Q: The target is a DUF2188 domain-containing protein from Bacillaceae: MPWDMKQYPSAFKQLEAPIKKKAIEIGNAMLDDGYKEHDAIPIAISQAKSWYEDTPKKDIEQFYKHGQMKPSKNREKQSSPTLNERNQLVKERTDGWAVQAEGAQKPSHVYKTKKEAVQRAKEIAKNKGTDVKVQ

The starting binder is a nanobody, numbered sequentially along its chain: EVQLLESGGGLVQPGGSLRLSCAASGFTFSSYMTSWVRQAPGKGPEWVSGIDGKSGDAYYAASVKGRFTISRDNSKNTLYLQMNSLRAEDTAVYYCARFLFRGGRFRFAPRGQGTLVTVSS

Backbone model:
């Protein structure tokens, strides 16, 4: 399962917040390299604790407050599975160019130009592993 | 420079045992998680077992838990893997490696040629 600070393995539950964030970062990098979740968990915990012990307090605080975590390749698909599995439509409307999941009642975005809408739809579809349909 | 030298592989029958060794140099052994990683023919690398540098806590992949035991001797900078109840699916080249994480990327960092374990009748 892809991980973030809202969705993480139960084994990370008791980790202090900076350690948890680092463990998520390490674990996601391992999942991206094809390691199984079950194998990544103990390594991520071990490496996050070692990092915490070996890293100056100032750098730990900088990581916690400002450090970026790479999302799982499938994170967006898992956060909204029904909508995340749908193609993206780009539709012309009276108020601009709408980007919306196929079958949704409302657009997720409306742009003034077709180019902006298509670019956004391609980003969403790439993250979900689906296609863009321009209508 | 970092050096890792694996030994102890060989041909064994299913159910047999082997003990692998990894002589390491060029880094402070107790400061890193060190692990055994294996690569079967035609497959990507698979993590097998690791041992934390400071705590010495041992970790195992589900496929080997209960059959393999990782250990180390920090005074000799040597990592060991005792493999019992071997199965055909354990056939692979076994590497010892330091796990590194930099710039948001995990890397498996072996330096040796590995040691071949073949489990066959």
């Amino acid at each position: 399962m892809p991980w973030d600070m809202k969705q993480y393995p139960s084994a990370f539950k008791q980790l202090e917040a900076p350690i948890k964030k680092k463990a998520i970062e390490i674990g996601n990098a391992m999942l991206d390299d094809g390691y199984k979740e079950h194998d990544a968990i103990p390594i991520a915990i071990s490496q996050a604790k070692s990092w915490y012990e070996d890293t100056p307090k100032k750098d730990i605080e900088q990581f916690y407050k400002h450090g970026q975590m790479k999302p799982s390749k499938n994170r967006e698909k898992q956060s909204s599975p029904t909508l995340n599995e749908r193609n993206q439509l780009v539709k012309e409307r009276t108020d601009g160019w709408a980007v919306q999941a196929e079958g949704a009642q409302k657009p997720s975005h409306v742009y003034k130009t077709k180019k902006e809408a298509v670019q956004r739809a391609k980003e969403i579809a790439k993250n979900k592993g689906t296609d863009v349909k321009v209508q | 420079e970092v050096q890792l030298l694996e030994s102890g592989g060989g041909l064994v029958q299913p159910g047999g045992s082997l003990r692998l060794s990894c002589a390491a140099s060029g880094f402070t052994f107790s400061s890193y998680m060190t692990s055994w990683v294996r690569q079967a023919p035609g497959k990507g690398p698979e993590w097998v077992s690791g041992i934390d540098g400071k705590s010495g806590d041992a970790y195992y992949a589900a496929s080997v838990k209960g059959r393999f035991t990782i250990s180390r001797d920090n005074s000799k900078n040597t990592l060991y893997l005792q493999m019992n109840s071997l199965r055909a699916e354990d056939t692979a080249v076994y590497y010892c490696a330091r796990f590194l994480f930099r710039g948001g990327r995990f890397r498996f960092a072996p330096r040796g040629q590995g040691t071949l374990v073949t489990v066959s009748s």

A: All structures and outcomes here are predicted rather than measured, and real binding may differ.

Q: Can a candidate with Asp52Leu and Phe101His out-bind the starting design?

A: No, it is predicted to fall short, so the start remains the current lead. In CDR2, Asp52 hydrogen-bonds to the target's Ser46, and in CDR3, Phe101 rests against the target's Glu25, Ile26 and Ala29. Leucine cannot make that bond and histidine is more polar than phenylalanine, but with no reliable pose for the candidate, either cause is an inference.

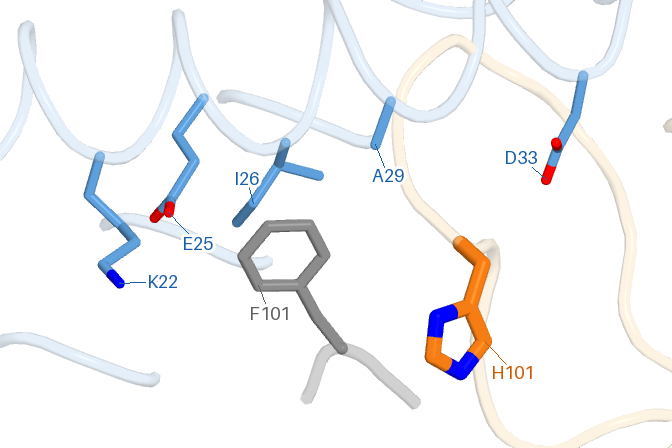
Phe101His overlaid on the earlier pose near target Glu25, Ile26 and Ala29, with the old side chain gray, the new one orange and target residues blue. These views use one predicted model apiece and draw its polar contacts as dashes; the text counts only contacts that most of the models share.

Q: In the model, do Asp52Gly and Phe106Tyr tighten or loosen the complex?

A: Neither; modelled binding is about the same, and the changes are not kept. Gly52 only grazes the target's Ser46. In CDR3, Tyr106 keeps the old ring's contacts with target Ala29, Met30 and Tyr35 and adds a hydrogen bond to Asp33. Gains and losses may cancel, though the pose also shifts and rearranges the framework contacts.

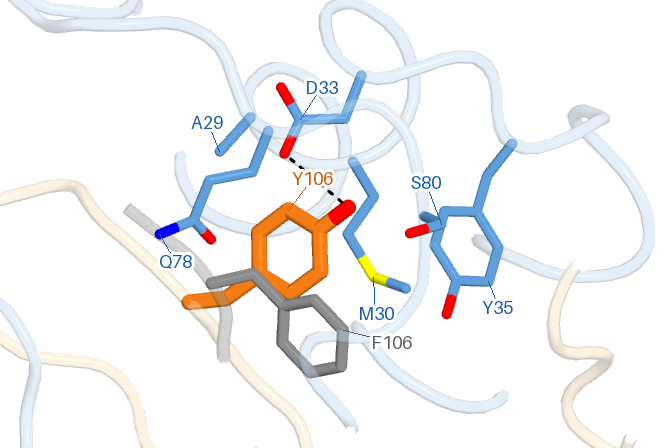
Phe106Tyr with target Ala29, Met30, Asp33 and Tyr35.

Q: Do Met33Leu, Arg102Phe and Ala109Asp give better affinity than the current lead has?

A: Yes, far better predicted affinity, and this becomes the current lead. In CDR1, Leu33 keeps methionine's contact with target Gln47 but loses Ile43. Previously unengaged CDR3 positions now reach the target: Phe102 lies against its Asn127, and Asp109 brushes its Lys128. In the shifted pose, binder Phe99 gains target Ile26 and Met30, and binder Arg98 hydrogen-bonds to the target's Gly129 backbone. Better seating of CDR3 may explain the gain, but no single change can take the credit.

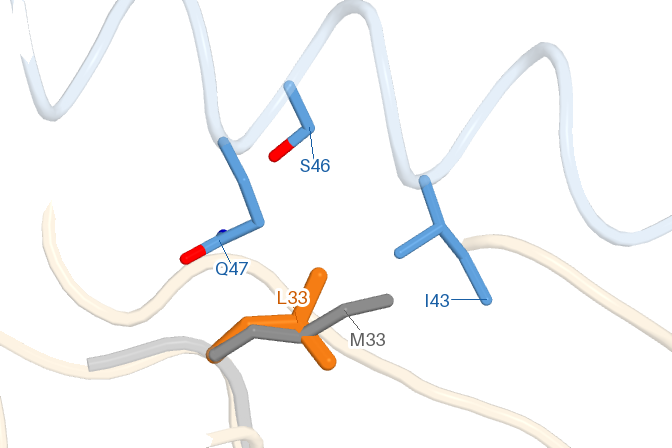
Met33Leu with target Ile43, Ser46 and Gln47.

Q: Suppose I introduce Phe99Val and Phe108Leu, both in CDR3. What happens to binding?

A: Predicted binding decreases, and the current lead stays. Phe99 spans the target's Ile26, Met30, Ile43 and Gln47, whereas valine holds no stable contact, probably being too short for this largely hydrophobic patch. Leu108 retains target Tyr35 and adds Leu83 and a backbone hydrogen bond with Asn84, apparently without making up the difference.

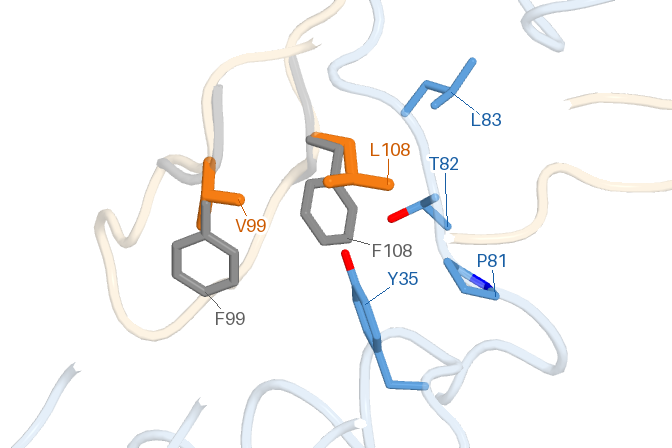
Phe108Leu and Phe99Val with target Tyr35, Pro81 and Leu83.

Q: Are Phe101Leu and Phe106Ile likely to strengthen binding?

A: No, they are predicted to weaken it greatly. In the current lead, Phe101 covers target Glu25 and Ile26, and Phe106 covers target Ala29, Met30, Asp33 and Tyr35. The candidate cannot be placed with confidence. Both replacements are still hydrophobic, which suggests that this surface needs the size or flatness of a ring.

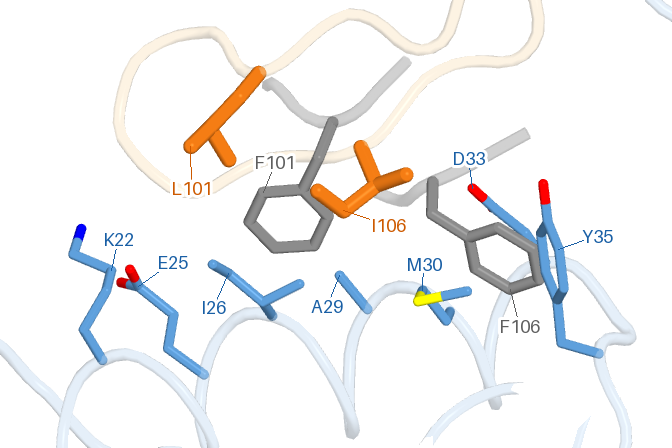
Phe106Ile and Phe101Leu with target Glu25, Ile26, Ala29, Met30 and Tyr35.

Q: Can a candidate with Arg98Tyr, Phe99Ile and Leu100Val out-bind the current lead?

A: No, it falls far short in the prediction. These CDR3 changes put at risk Arg98's bond to target Gly129, Phe99's hydrophobic packing and Leu100's contact with target Lys128. No dependable pose emerges to show which matters most.

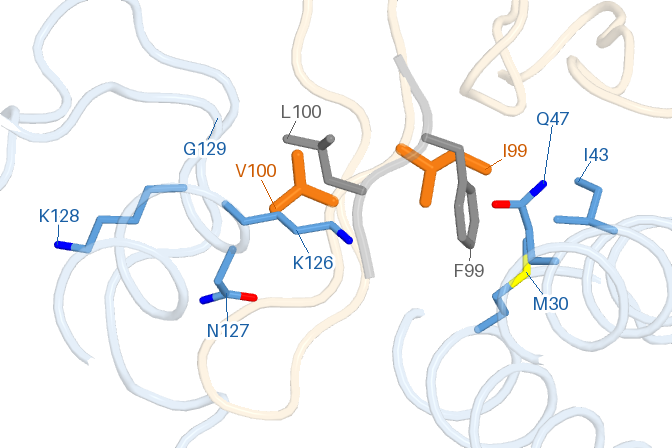
Phe99Ile and Leu100Val overlaid on the earlier pose near target Met30, Ile43, Gln47 and Lys128.

Q: In the model, does Leu33Asp alone tighten or loosen the complex?

A: It loosens the modelled complex sharply, so Leu33 stays. Leucine sits against the target's Gln47, while the aspartate candidate has no trustworthy placement. A plausible reason is the cost of taking a charged group out of water and putting it where a nonpolar side chain fits.

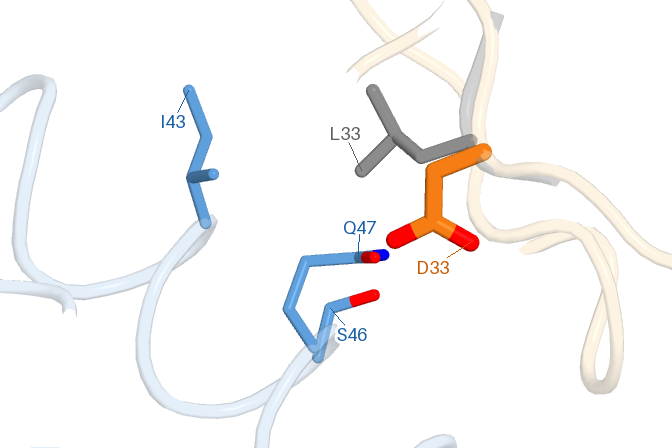
Leu33Asp overlaid on the earlier pose near target Ile43, Ser46 and Gln47.

Q: Do Asp52Gly and Phe102Tyr improve on the current lead's affinity?

A: No, predicted affinity is far poorer. Glycine gives up the hydrogen bond to target Ser46, and Tyr102 leaves target Asn127 to skim Asn84. The pose shifts, breaking the salt bridge from binder Lys54 to target Glu53. Since Asp52Gly also appears in the earlier tie, its cost may depend on context, or the tyrosine may be responsible.

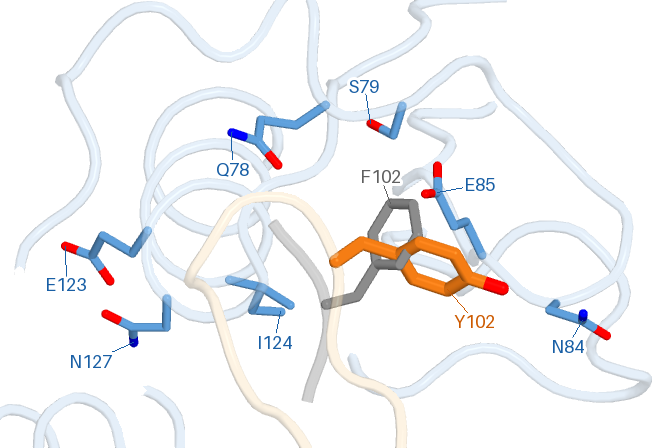
Phe102Tyr with target Asn84, Ile124 and Asn127.

Q: What happens to binding if I introduce just Tyr59Ile, in CDR2?

A: Predicted binding increases, making this the current lead. Tyrosine lies against the target's Pro42 and Ser46, while isoleucine meets Pro42 and Ile43, a nonpolar surface that plausibly suits a compact, branched side chain. As the pose adjusts, the binder's framework Trp47 gains target Pro42, and Asp52 moves its hydrogen bond from target Ser46 to Gln47. Binder Arg98 loses its bond to target Gly129, so that bond seems dispensable.

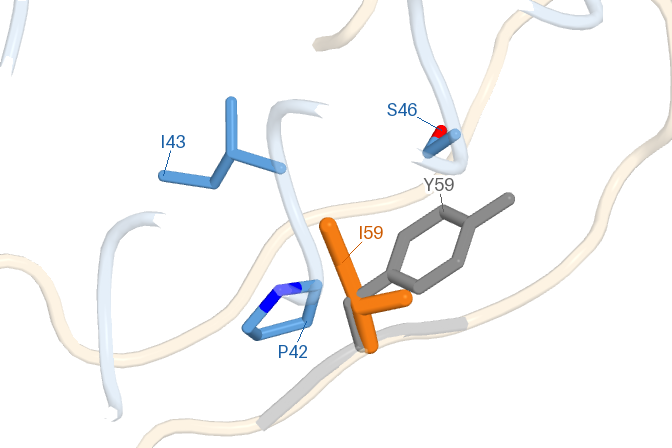
Tyr59Ile with target Pro42, Ile43 and Ser46.

Q: Are Ile59Tyr, Arg105Gln and Pro110Asn likely to strengthen binding?

A: No, they are expected to weaken it. Tyr59 trades target Ile43 back for Ser46. In CDR3, Gln105 loses arginine's contact with target Ser72, while Asn110 keeps target Leu83 and adds a hydrogen bond to the Asn84 backbone. Undoing the favorable isoleucine probably contributes to the loss.

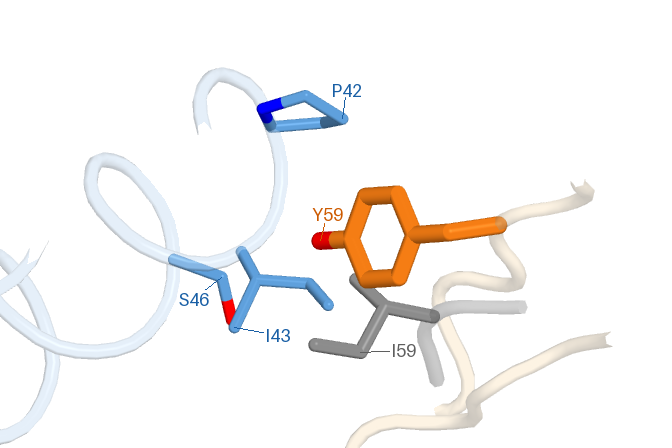
Ile59Tyr with target Pro42, Ile43 and Ser46.

Q: Can a candidate with Phe101Val, Gly104Phe and Arg107His, all in CDR3, out-bind the current lead?

A: No, it is predicted to fall short. Val101 loses the ring's hold on target Glu25 and Ile26. Phe104 engages target Arg75, replacing glycine's faint contacts, and His107 newly reaches target His109 and Val110. These additions seem not to compensate for the missing ring.

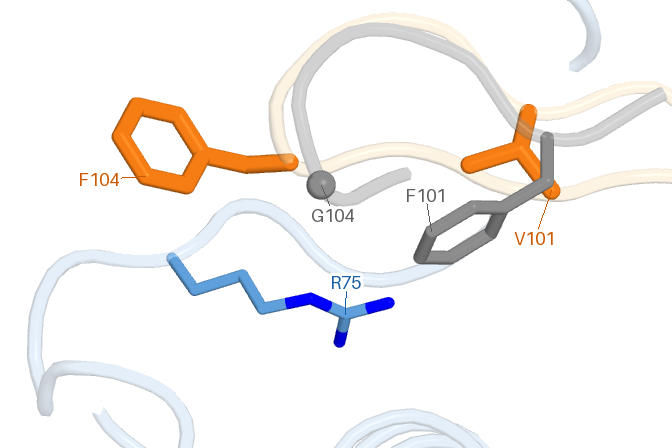
Gly104Phe and Phe101Val with target Arg75.

Q: In the model, do Phe99Ala and Gly104Thr tighten or loosen the complex?

A: They loosen the modelled complex greatly. Ala99 keeps none of phenylalanine's contacts with target Ile26, Met30, Ile43 and Gln47. Thr104 settles against target Glu25, but binder Phe101 loses that residue, and binder Phe106 slips off target Ala29 and Asp33. Removing the ring at 99 may unsettle the whole loop.

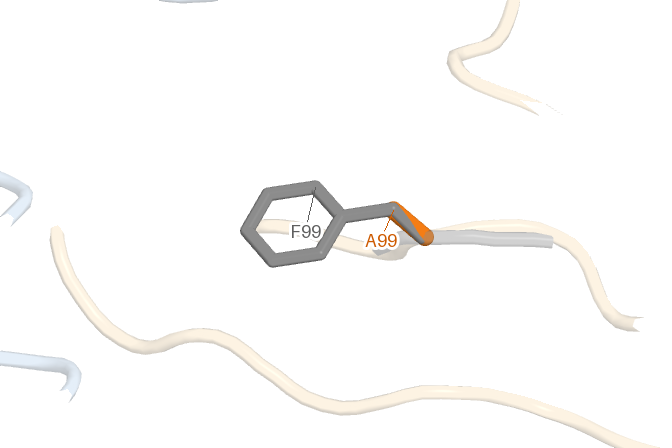
Phe99Ala, with no target residue close enough to be drawn.

Q: Do Asp52Asn, Ile59Tyr and Gly103Asp give better affinity than the current lead has?

A: No, computed affinity is poorer. Asn52 hydrogen-bonds to target Ser50 instead of Gln47, and Tyr59 again gives up target Ile43. In CDR3, Asp103 makes no lasting contact, where glycine just reaches target Ser72. The tyrosine is a likely contributor, and the effects of the other changes cannot be separated.

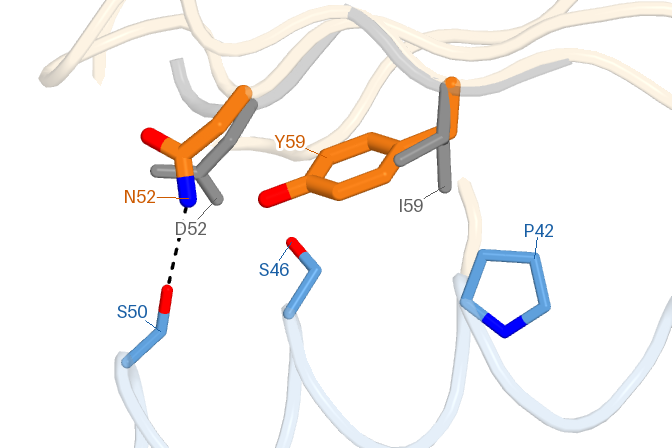
Ile59Tyr and Asp52Asn with target Pro42, Ser46 and Ser50.

Q: Say I introduce Ile59Tyr, Phe101Leu and Phe108Pro. What happens to binding?

A: Predicted binding decreases steeply. The changes remove side chains that meet the target at Pro42 and Ile43, at Glu25 and Ile26, and at Tyr35, respectively. Proline could also distort the CDR3 backbone, but the pose is too uncertain to tell.

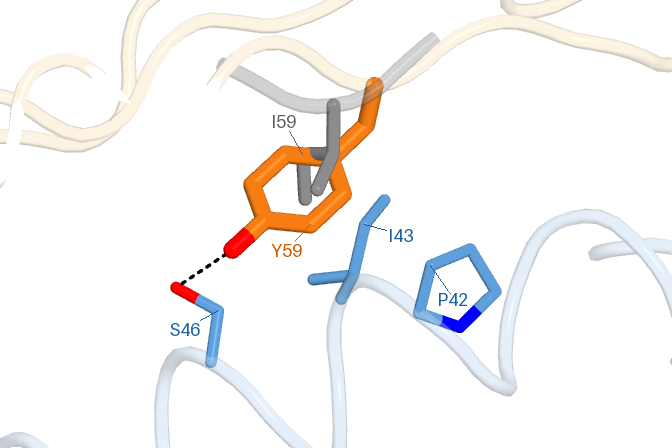
Ile59Tyr beside target Pro42, Ile43 and Ser46.

Q: Are Leu33Tyr, Phe99Met and Phe101Val likely to strengthen binding?

A: No, much weaker binding is predicted. Leu33 and Phe99 both touch the target's Gln47, so a bulky tyrosine might crowd that spot, while methionine and valine remove the rings that meet target Ile26. This is inference from the current lead, since the model finds no convincing arrangement for the candidate.

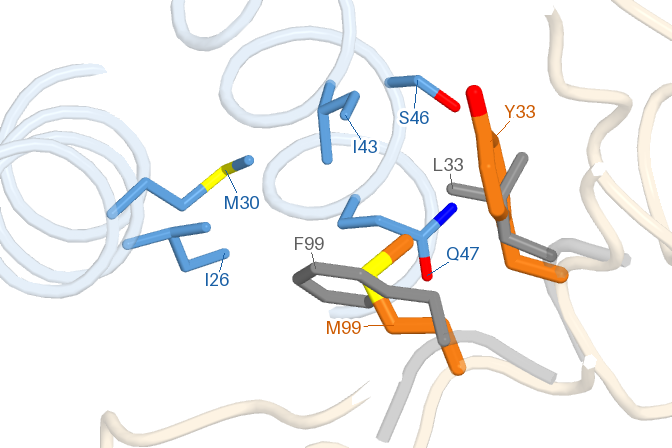
Phe99Met and Leu33Tyr overlaid on the earlier pose near target Ile26, Met30, Ile43 and Gln47.

Q: Can a candidate with Asp52Gly, Ile59Tyr and Gly103Arg out-bind the current lead?

A: No, it is computed to fall far short. Gly52 loses the hydrogen bond to target Gln47, Tyr59 exchanges target Ile43 for Ser46, and Arg103 finds no stable partner. Binder Lys54 also comes away from target Asp54, so the losses may add up across CDR2.

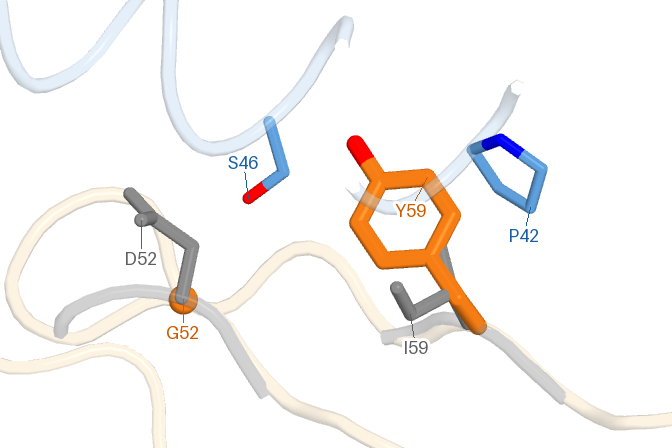
Ile59Tyr and Asp52Gly with target Pro42 and Ser46.

Q: In the model, do Leu33Met and Pro110Gln tighten or loosen the complex?

A: They tighten the modelled complex, and this becomes the current lead. The longer, flexible methionine reaches target Ile43 as well as Gln47, while Gln110 gives up proline's contact with target Leu83. In the shifted pose, binder Asp52 adds a hydrogen bond to target Ser50, though binder Phe99 leaves target Ile26 and Met30. Either change could drive the gain, but Leu33 is evidently not required.

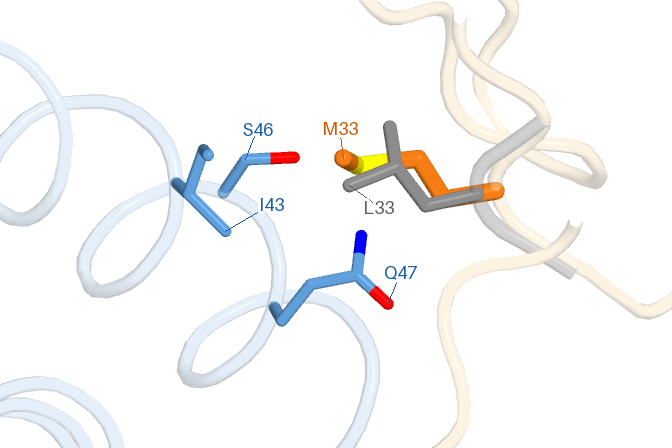
Leu33Met with target Ile43, Ser46 and Gln47.

Q: Do Ile59Lys and Phe99Ile improve on the current lead's affinity?

A: No, predicted affinity is far poorer, and neither is kept. Lys59 holds only target Pro42, and Ile99 only target Gln47. Both lose the target's Ile43, as does binder Met33, and binder Asp52 loses its bond to Gln47. Loss of packing around the hydrophobic Ile43 is a plausible cause.

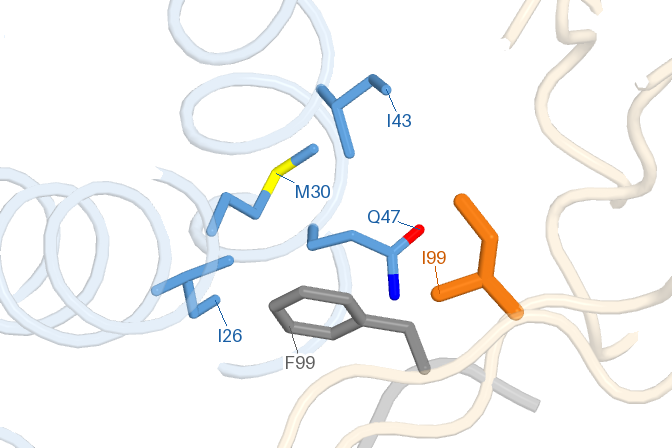
Phe99Ile with target Ile26, Met30, Ile43 and Gln47.

Q: Which design comes out best overall?

A: The candidate that adds Leu33Met and Pro110Gln, which is predicted to bind far better than the start. With Met33 restored, it differs from the start by Tyr59Ile, Arg102Phe, Ala109Asp and Pro110Gln, and its interface is modelled with confidence.

Its sequence is: EVQLLESGGGLVQPGGSLRLSCAASGFTFSSYMTSWVRQAPGKGPEWVSGIDGKSGDAIYAASVKGRFTISRDNSKNTLYLQMNSLRAEDTAVYYCARFLFFGGRFRFDQRGQGTLVTVSS

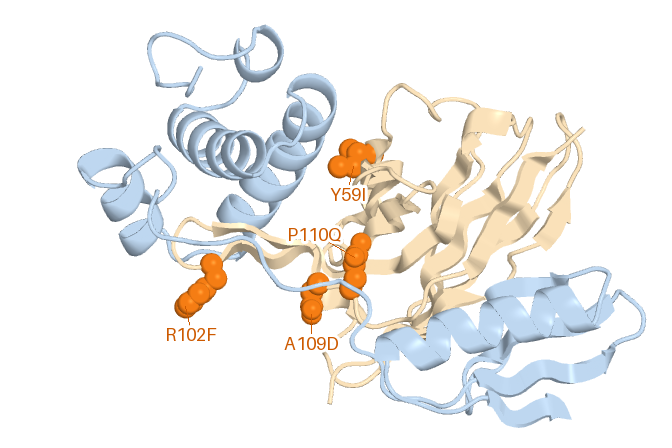
The whole final complex, with the target pale blue, the binder pale orange and side chains that differ from the start as orange spheres.

Q: What does this target want from a binder?

A: The predictions favor hydrophobic cover for the target's helices, especially around its Ile43, where the binder's Met33, Trp47, Ile59 and Phe99 converge. Isoleucine is preferred to tyrosine at 59, and methionine or leucine suits 33. They also favor aromatic rings in CDR3: Phe99 on target Ile43 and Gln47, Phe101 on target Glu25 and Ile26, Phe106 on target Ala29, Met30, Asp33 and Tyr35, and Phe108 on target Tyr35. Tyrosine may be tolerated at 106.

CDR2 supplies polar partners, with Asp52 hydrogen-bonding to target Gln47 and Ser50, and Lys54 forming a salt bridge with target Asp54. The binder's Phe102, Asp109 and Gln110 arrive in improved candidates, but the final contacts do not explain their roles.

The predictions disfavor aspartate at 33 and replacement of the CDR3 rings with nonaromatic side chains. Every candidate that changes Phe99 or Phe101 fares worse, although always alongside other changes, and new contacts elsewhere do not rescue it.